User: The target is pyridoxamine 5'-phosphate oxidase from an Acidimicrobiia bacterium, possibly just one domain of it.

Target sequence: MATIDDVRTLLSSETGLVTASVIGSDARPVLTVVNAGVIEHPLTGDPCVGFVAVGGSRKLDHLRRDPHLSILVRRGWRWVAAEGPVDLIGPDDASSAMGQHEILGLIRSIYSAAGGQHDNWEEFDRVMAEERRCAVLLAPRRIYTNPNRPV

Starting binder: MDIEAMSDEELIERLVKWGRNRLEIARELRRRLTVDEFFELFFEVAAENGVPSSNYIFVQDLFSDY

All structures and binding changes here are computed predictions, not measurements.

Suppose the binder carries N21→Q and L62→I. Does it bind more poorly?

Model: Yes, the prediction is far poorer. In the starting design, loop residue N21 hydrogen-bonds through backbone to target E130, and L62 in helix 4 only grazes target V54, E131 and R133. The variant has no reliable placement, and these light contacts don't explain why.

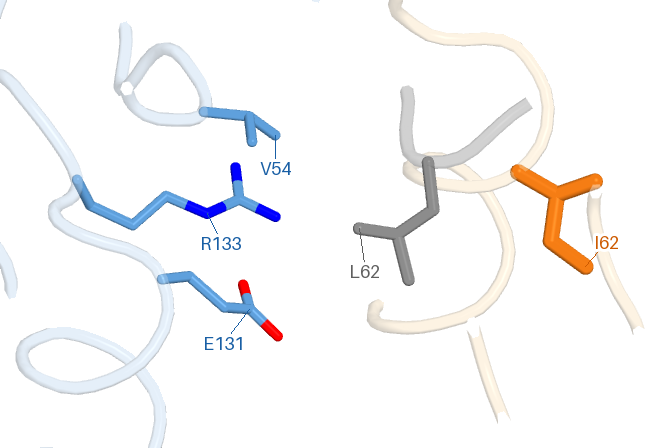
L62→I overlaid on the earlier pose near target V54, E131 and R133, with the old side chain gray, the new orange and target residues blue. These views use one predicted model apiece and draw its polar contacts as dashes; a bond that most other predictions lack is treated as absent in the text.

User: Would N21→L with Q60→F make the binder better?

Model: Probably not; it looks worse. Binder Q60 hydrogen-bonds to target N35 and the V33 backbone, which phenylalanine's ring cannot do, and F60 finds no lasting contact. The binder also loses its bond from position 21 to target E130 and its Y66 packing against target T32.

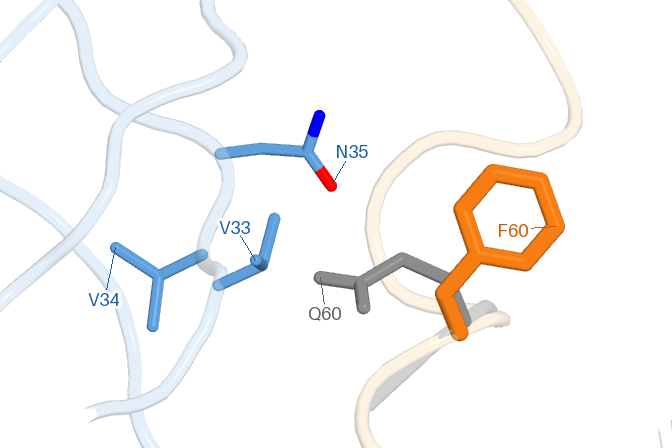
Q60→F beside target V33, V34 and N35.

User: Would a candidate with K17→I, R22→P and S54→N outcompete the current lead, still the starting design?

Model: No, it is predicted to lose badly, with no dependable pose. Binder K17 and S54 only brush the target, but R22 lies against target V127 and forms a salt bridge with E131. Proline removes that charge and may distort helix 2.

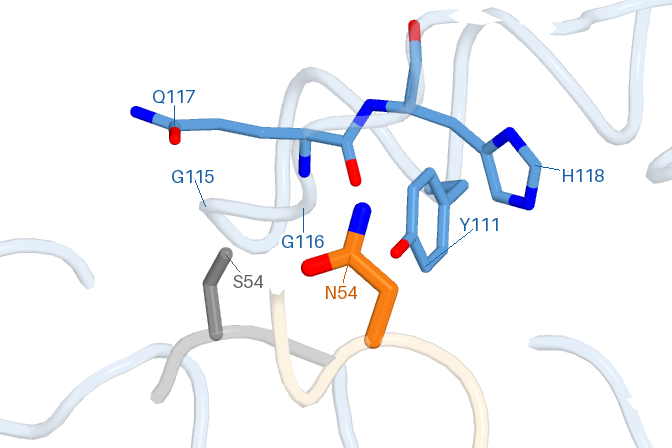
S54→N overlaid on the earlier pose near target Y111, G115, G116 and Q117.

User: Are N55→Y, I57→L and D65→L together neutral for binding?

Model: Yes, about neutral in the model, so the lead stays. Binder Y55 gains packing on target Q117 and H118, while L57 keeps isoleucine's contacts and adds A114 and G116. However, L65 loses the backbone pairing with target R58, and binder Y66 stops packing on V30 and R58. Gains and losses may cancel.

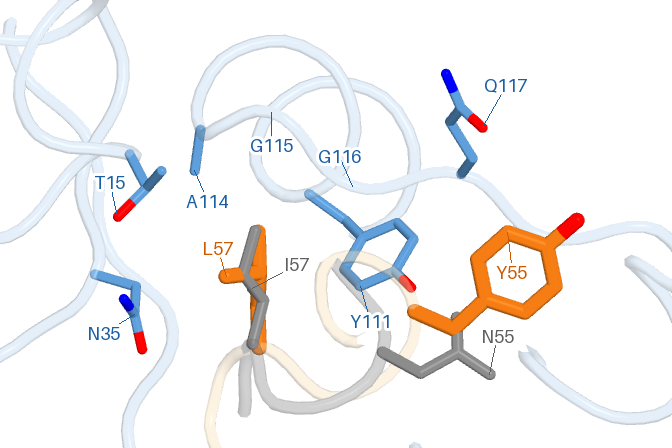
I57→L and N55→Y near target N35, Y111, A114, G116 and Q117.

User: Suppose G19→P, R22→K and F58→H are present. Is binding weaker?

Model: Yes, much weaker by prediction, and no clear complex emerges. Binder F58 nestles among target N35, V52, Y111, M128 and R133, a largely nonpolar site that may suit the smaller, more polar histidine poorly. Lysine keeps the charge at 22, but proline stiffens the loop at 19, so the cause is uncertain.

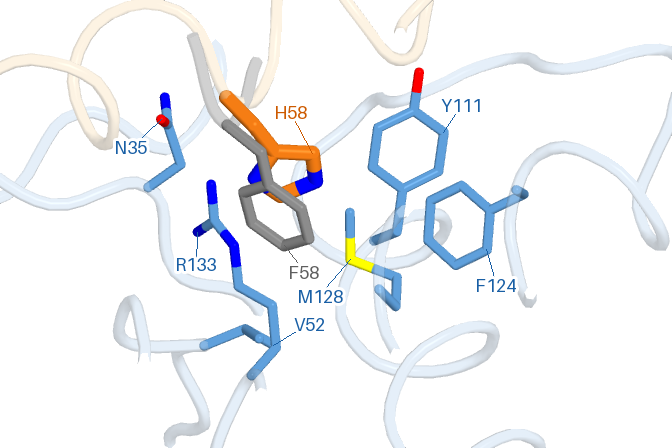
F58→H overlaid on the earlier pose among target V52, Y111, M128 and R133.

User: Would N55→V plus Y66→Q improve it?

Model: Probably not; it looks far worse and cannot be placed reliably. Binder N55 hardly meets the target, whereas the terminal Y66 rests on target V30, T32 and R58 and pairs with the backbone of R58 and K59. Losing the ring may loosen that end.

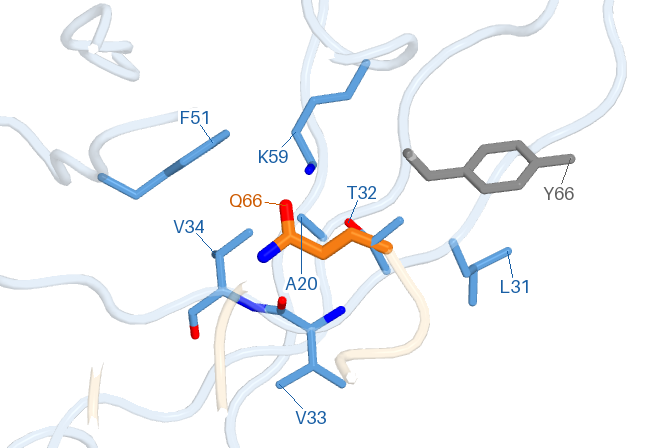
Y66→Q overlaid on the earlier pose near target T32, V33 and K59.

User: Would R20→T, Y56→M and F58→Y together beat the current lead?

Model: Yes, plausibly they would, and all three carry forward. Threonine removes a positive charge beside target R126, which may relieve repulsion. Binder Y58 keeps the ring's packing on target V52, Y111, M128 and R133, though it leaves N35. Binder I57 shifts from target Y111 and G115 to L17 and V34. The predicted gain comes despite lost hydrogen bonds from binder 56 to target T15 and from N21 to E130, and no one mutation can claim it.

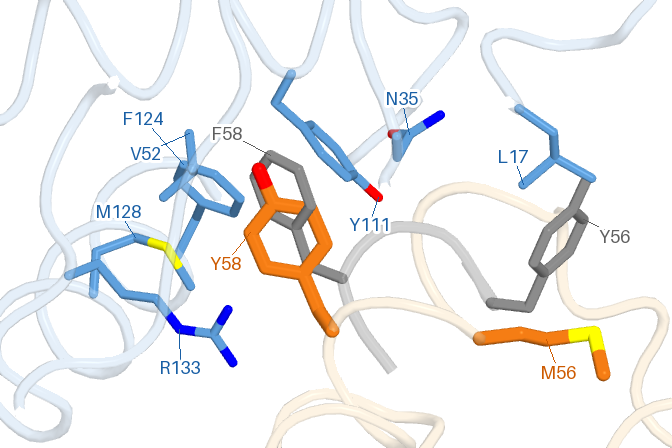
F58→Y and Y56→M near target L17, N35, V52, Y111, M128 and R133.

User: Is adding R22→D, N55→D and Y66→N a neutral change?

Model: No, it is modelled as very detrimental, leaving the pose unresolved. Aspartate at binder 22 would put a negative charge where arginine pairs with target E131, and asparagine lacks the ring that Y66 lays on target V30.

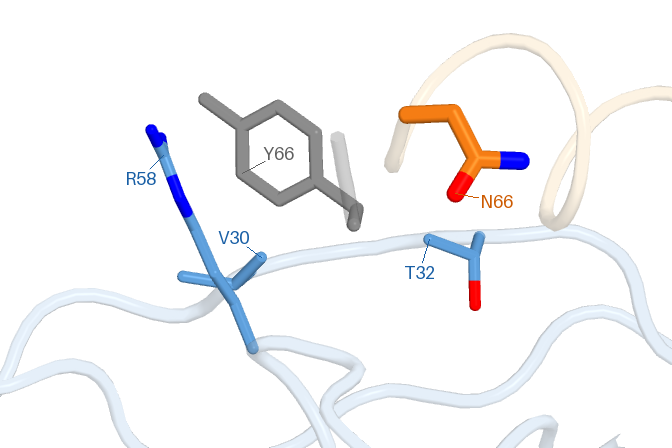
Y66→N overlaid on the earlier pose near target V30, T32 and R58.

User: Suppose it has D61→K, L62→P and Y66→K. Does binding suffer?

Model: Yes, severely in the prediction, with no trustworthy placement. Binder D61 forms a salt bridge with target R133, which lysine would likely repel. Proline could disrupt helix 4 where L62 meets target E131, and the terminal ring is gone too.

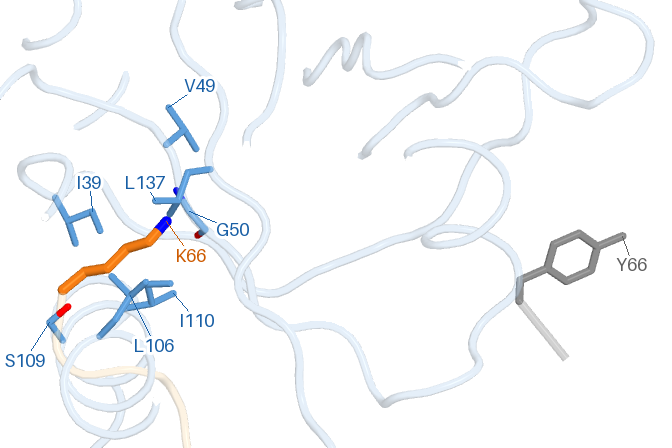
Y66→K overlaid on the earlier pose, with target I39, V49, L106 and I110 drawn.

User: Would S53→E and Y66→D make it better?

Model: Probably not; it looks worse. Binder E53 still touches target L17 but loses serine's hydrogen bond to T15. D66 lies against target R58, giving up the V30 packing and the backbone bonds to R58 and K59. A nearby opposite charge seems insufficient compensation.

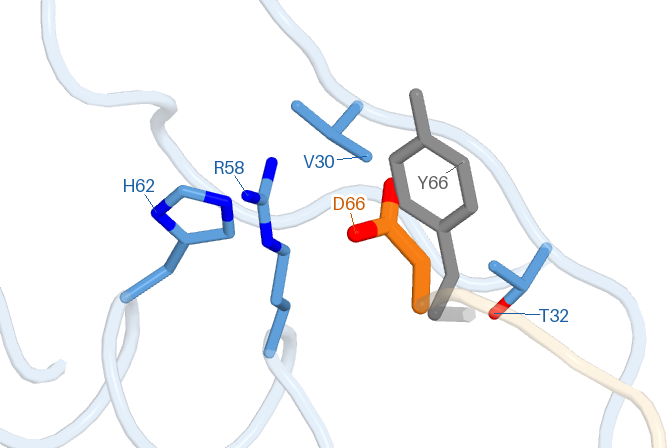
Y66→D near target V30, T32, R58 and H62.

User: Would the K17→S, W18→L candidate outcompete the current lead?

Model: Yes, plausibly it would, and it becomes the lead. In the binder's loop, leucine keeps tryptophan's packing on target Y111, H118 and F124 but gives up E123, V127 and M128. Binder S17 and L18 both gain backbone hydrogen bonds to target H118, T20 gains one to E123, and N55 bonds to Y111. The smaller pair may let the loop settle closer, trading bulk for hydrogen bonds.

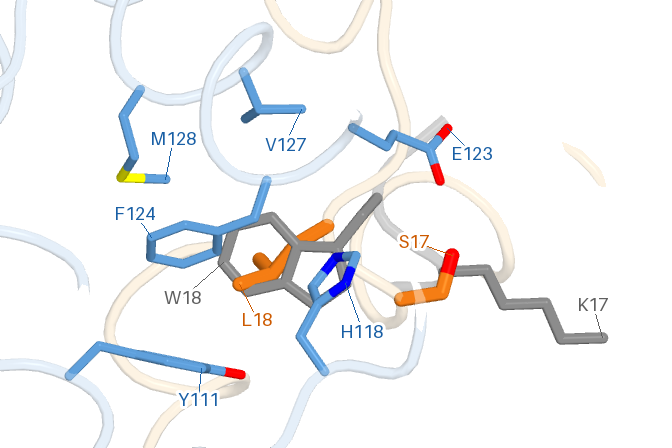
W18→L and K17→S near target Y111, H118, E123 and F124.

User: Are S54→K and D61→S neutral?

Model: No, they are predicted to do great harm, and the pose becomes uncertain. In the current lead, binder S54 sits against target Y111 and hydrogen-bonds to N35 and the backbone of A114 and G116. Lysine is probably too long for that spot, while serine at 61 forfeits the salt bridge to target R133.

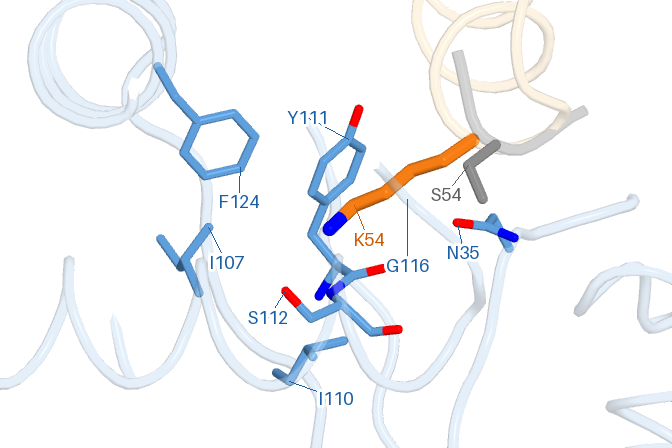
S54→K overlaid on the earlier pose near target N35, Y111 and G116.

User: Suppose R22→G, S54→R and D65→K are present. Is it a poorer binder?

Model: Yes, a far poorer one in the model, without a settled pose. Glycine removes the binder's salt bridge to target E131, arginine may crowd serine's niche, and lysine brings positive charge near target R58.

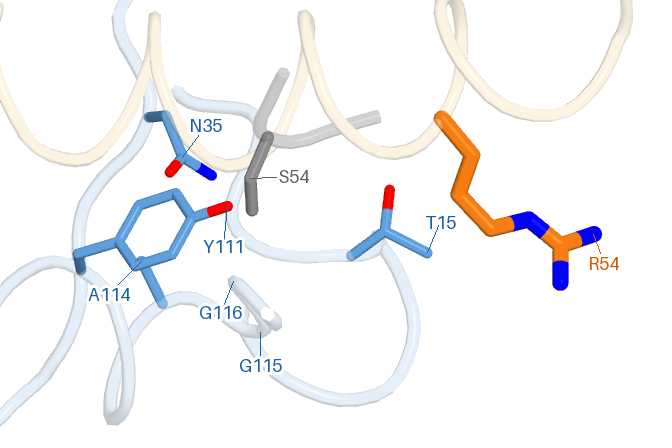
S54→R overlaid on the earlier pose near target N35, Y111, A114 and G116.

User: Would S17→D, T20→R and D61→P help?

Model: Probably not; binding looks much worse, with no credible placement. Binder S17 and T20 hold the lead's backbone bonds to target H118 and E123, which could be disturbed. Arginine at 20 is accommodated in the starting design, so proline is a likelier suspect: it removes the salt bridge to target R133 and strains helix 4.

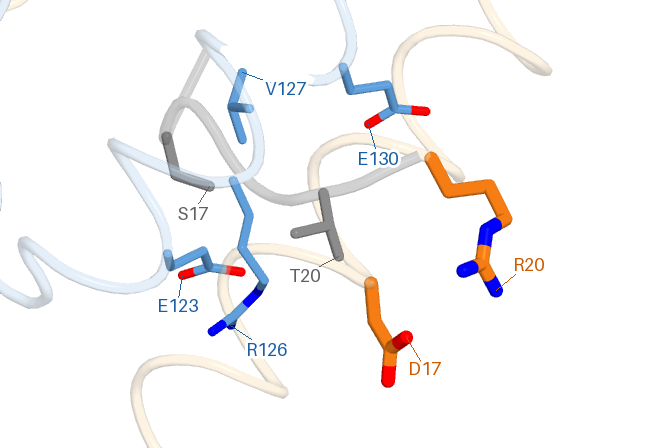
T20→R and S17→D overlaid on the earlier pose near target E123, R126, V127 and E130.

User: Would R22→M with Y58→F outcompete the current lead?

Model: No, it is expected to lose by a wide margin, and its position is unclear. Methionine might still cover target V127 but cannot form a salt bridge with E131. Since phenylalanine fits at binder 58 in the starting design, suspicion falls on the lost arginine, though tyrosine's hydroxyl may matter here.

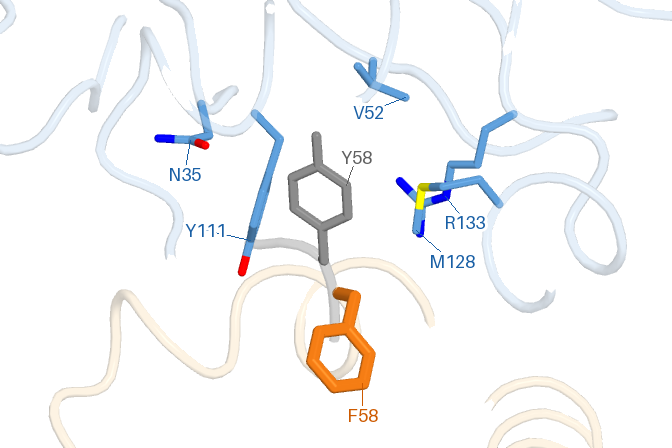
Y58→F overlaid on the earlier pose among target V52, Y111, M128 and R133.

User: Is the combination L18→M, Y58→Q and D61→F neutral?

Model: No, it is computed to be strongly detrimental, with no reliable pose. Binder Y58's ring and D61's charge both engage target R133, and both disappear. Methionine is a milder swap, still hydrophobic beside target Y111 and F124.

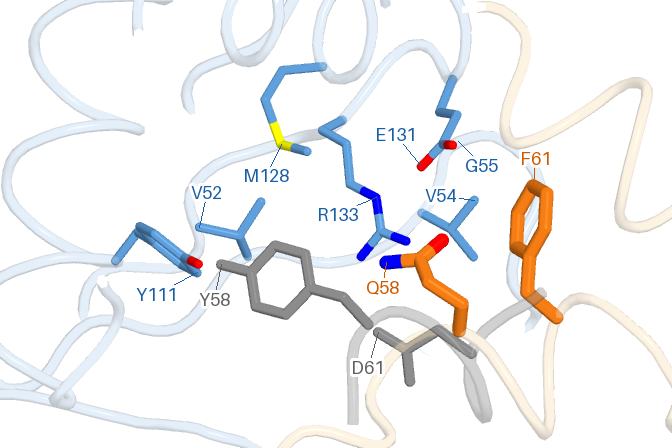
Y58→Q and D61→F overlaid on the earlier pose near target V52, V54, M128 and R133.

User: Suppose it carries R14→S and I57→V. Does it bind more poorly?

Model: Yes, the prediction is poorer. Binder R14 in helix 1 forms a salt bridge with target E123, while serine makes no persistent contact. Valine at 57 retains target V34 and N35 but, one carbon shorter, misses L17. Either loss could contribute.

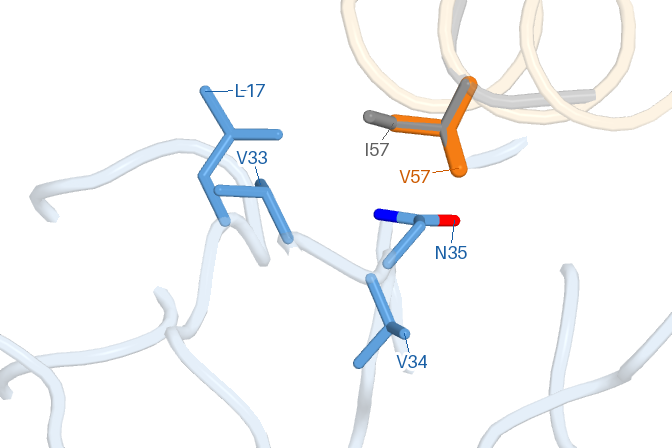
I57→V near target L17, V33, V34 and N35.

User: Which design comes out best, and what does this target want?

Model: The best carries K17→S, W18→L, R20→T, Y56→M and F58→Y. It is predicted to bind far better than the start, with a confidently modelled interface.

Final binder: MDIEAMSDEELIERLVSLGTNRLEIARELRRRLTVDEFFELFFEVAAENGVPSSNMIYVQDLFSDY

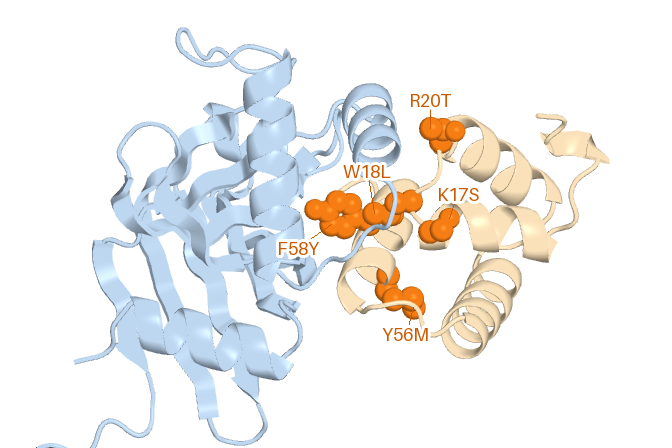
The final complex, target pale blue and binder pale orange, with side chains that differ from the start as orange spheres.

Every candidate combines mutations, so individual preferences are inferences. In binder helix 4, the predictions favor an aromatic ring at 58 against target V52, Y111, M128 and R133, an isoleucine-sized hydrophobe at 57, and small hydrogen-bonding serines at 53 and 54. They favor complementary charges: binder D61 with target R133, R22 with E131 and R14 with E123. Binder S17, L18 and T20 suit the target's H118 and E123 region, and Y66 suits its V30 and T32 patch.

The predictions argue against long side chains at binder 54, losing the rings at 58 or 66, removing or reversing the paired charges, and putting proline in the interface helices.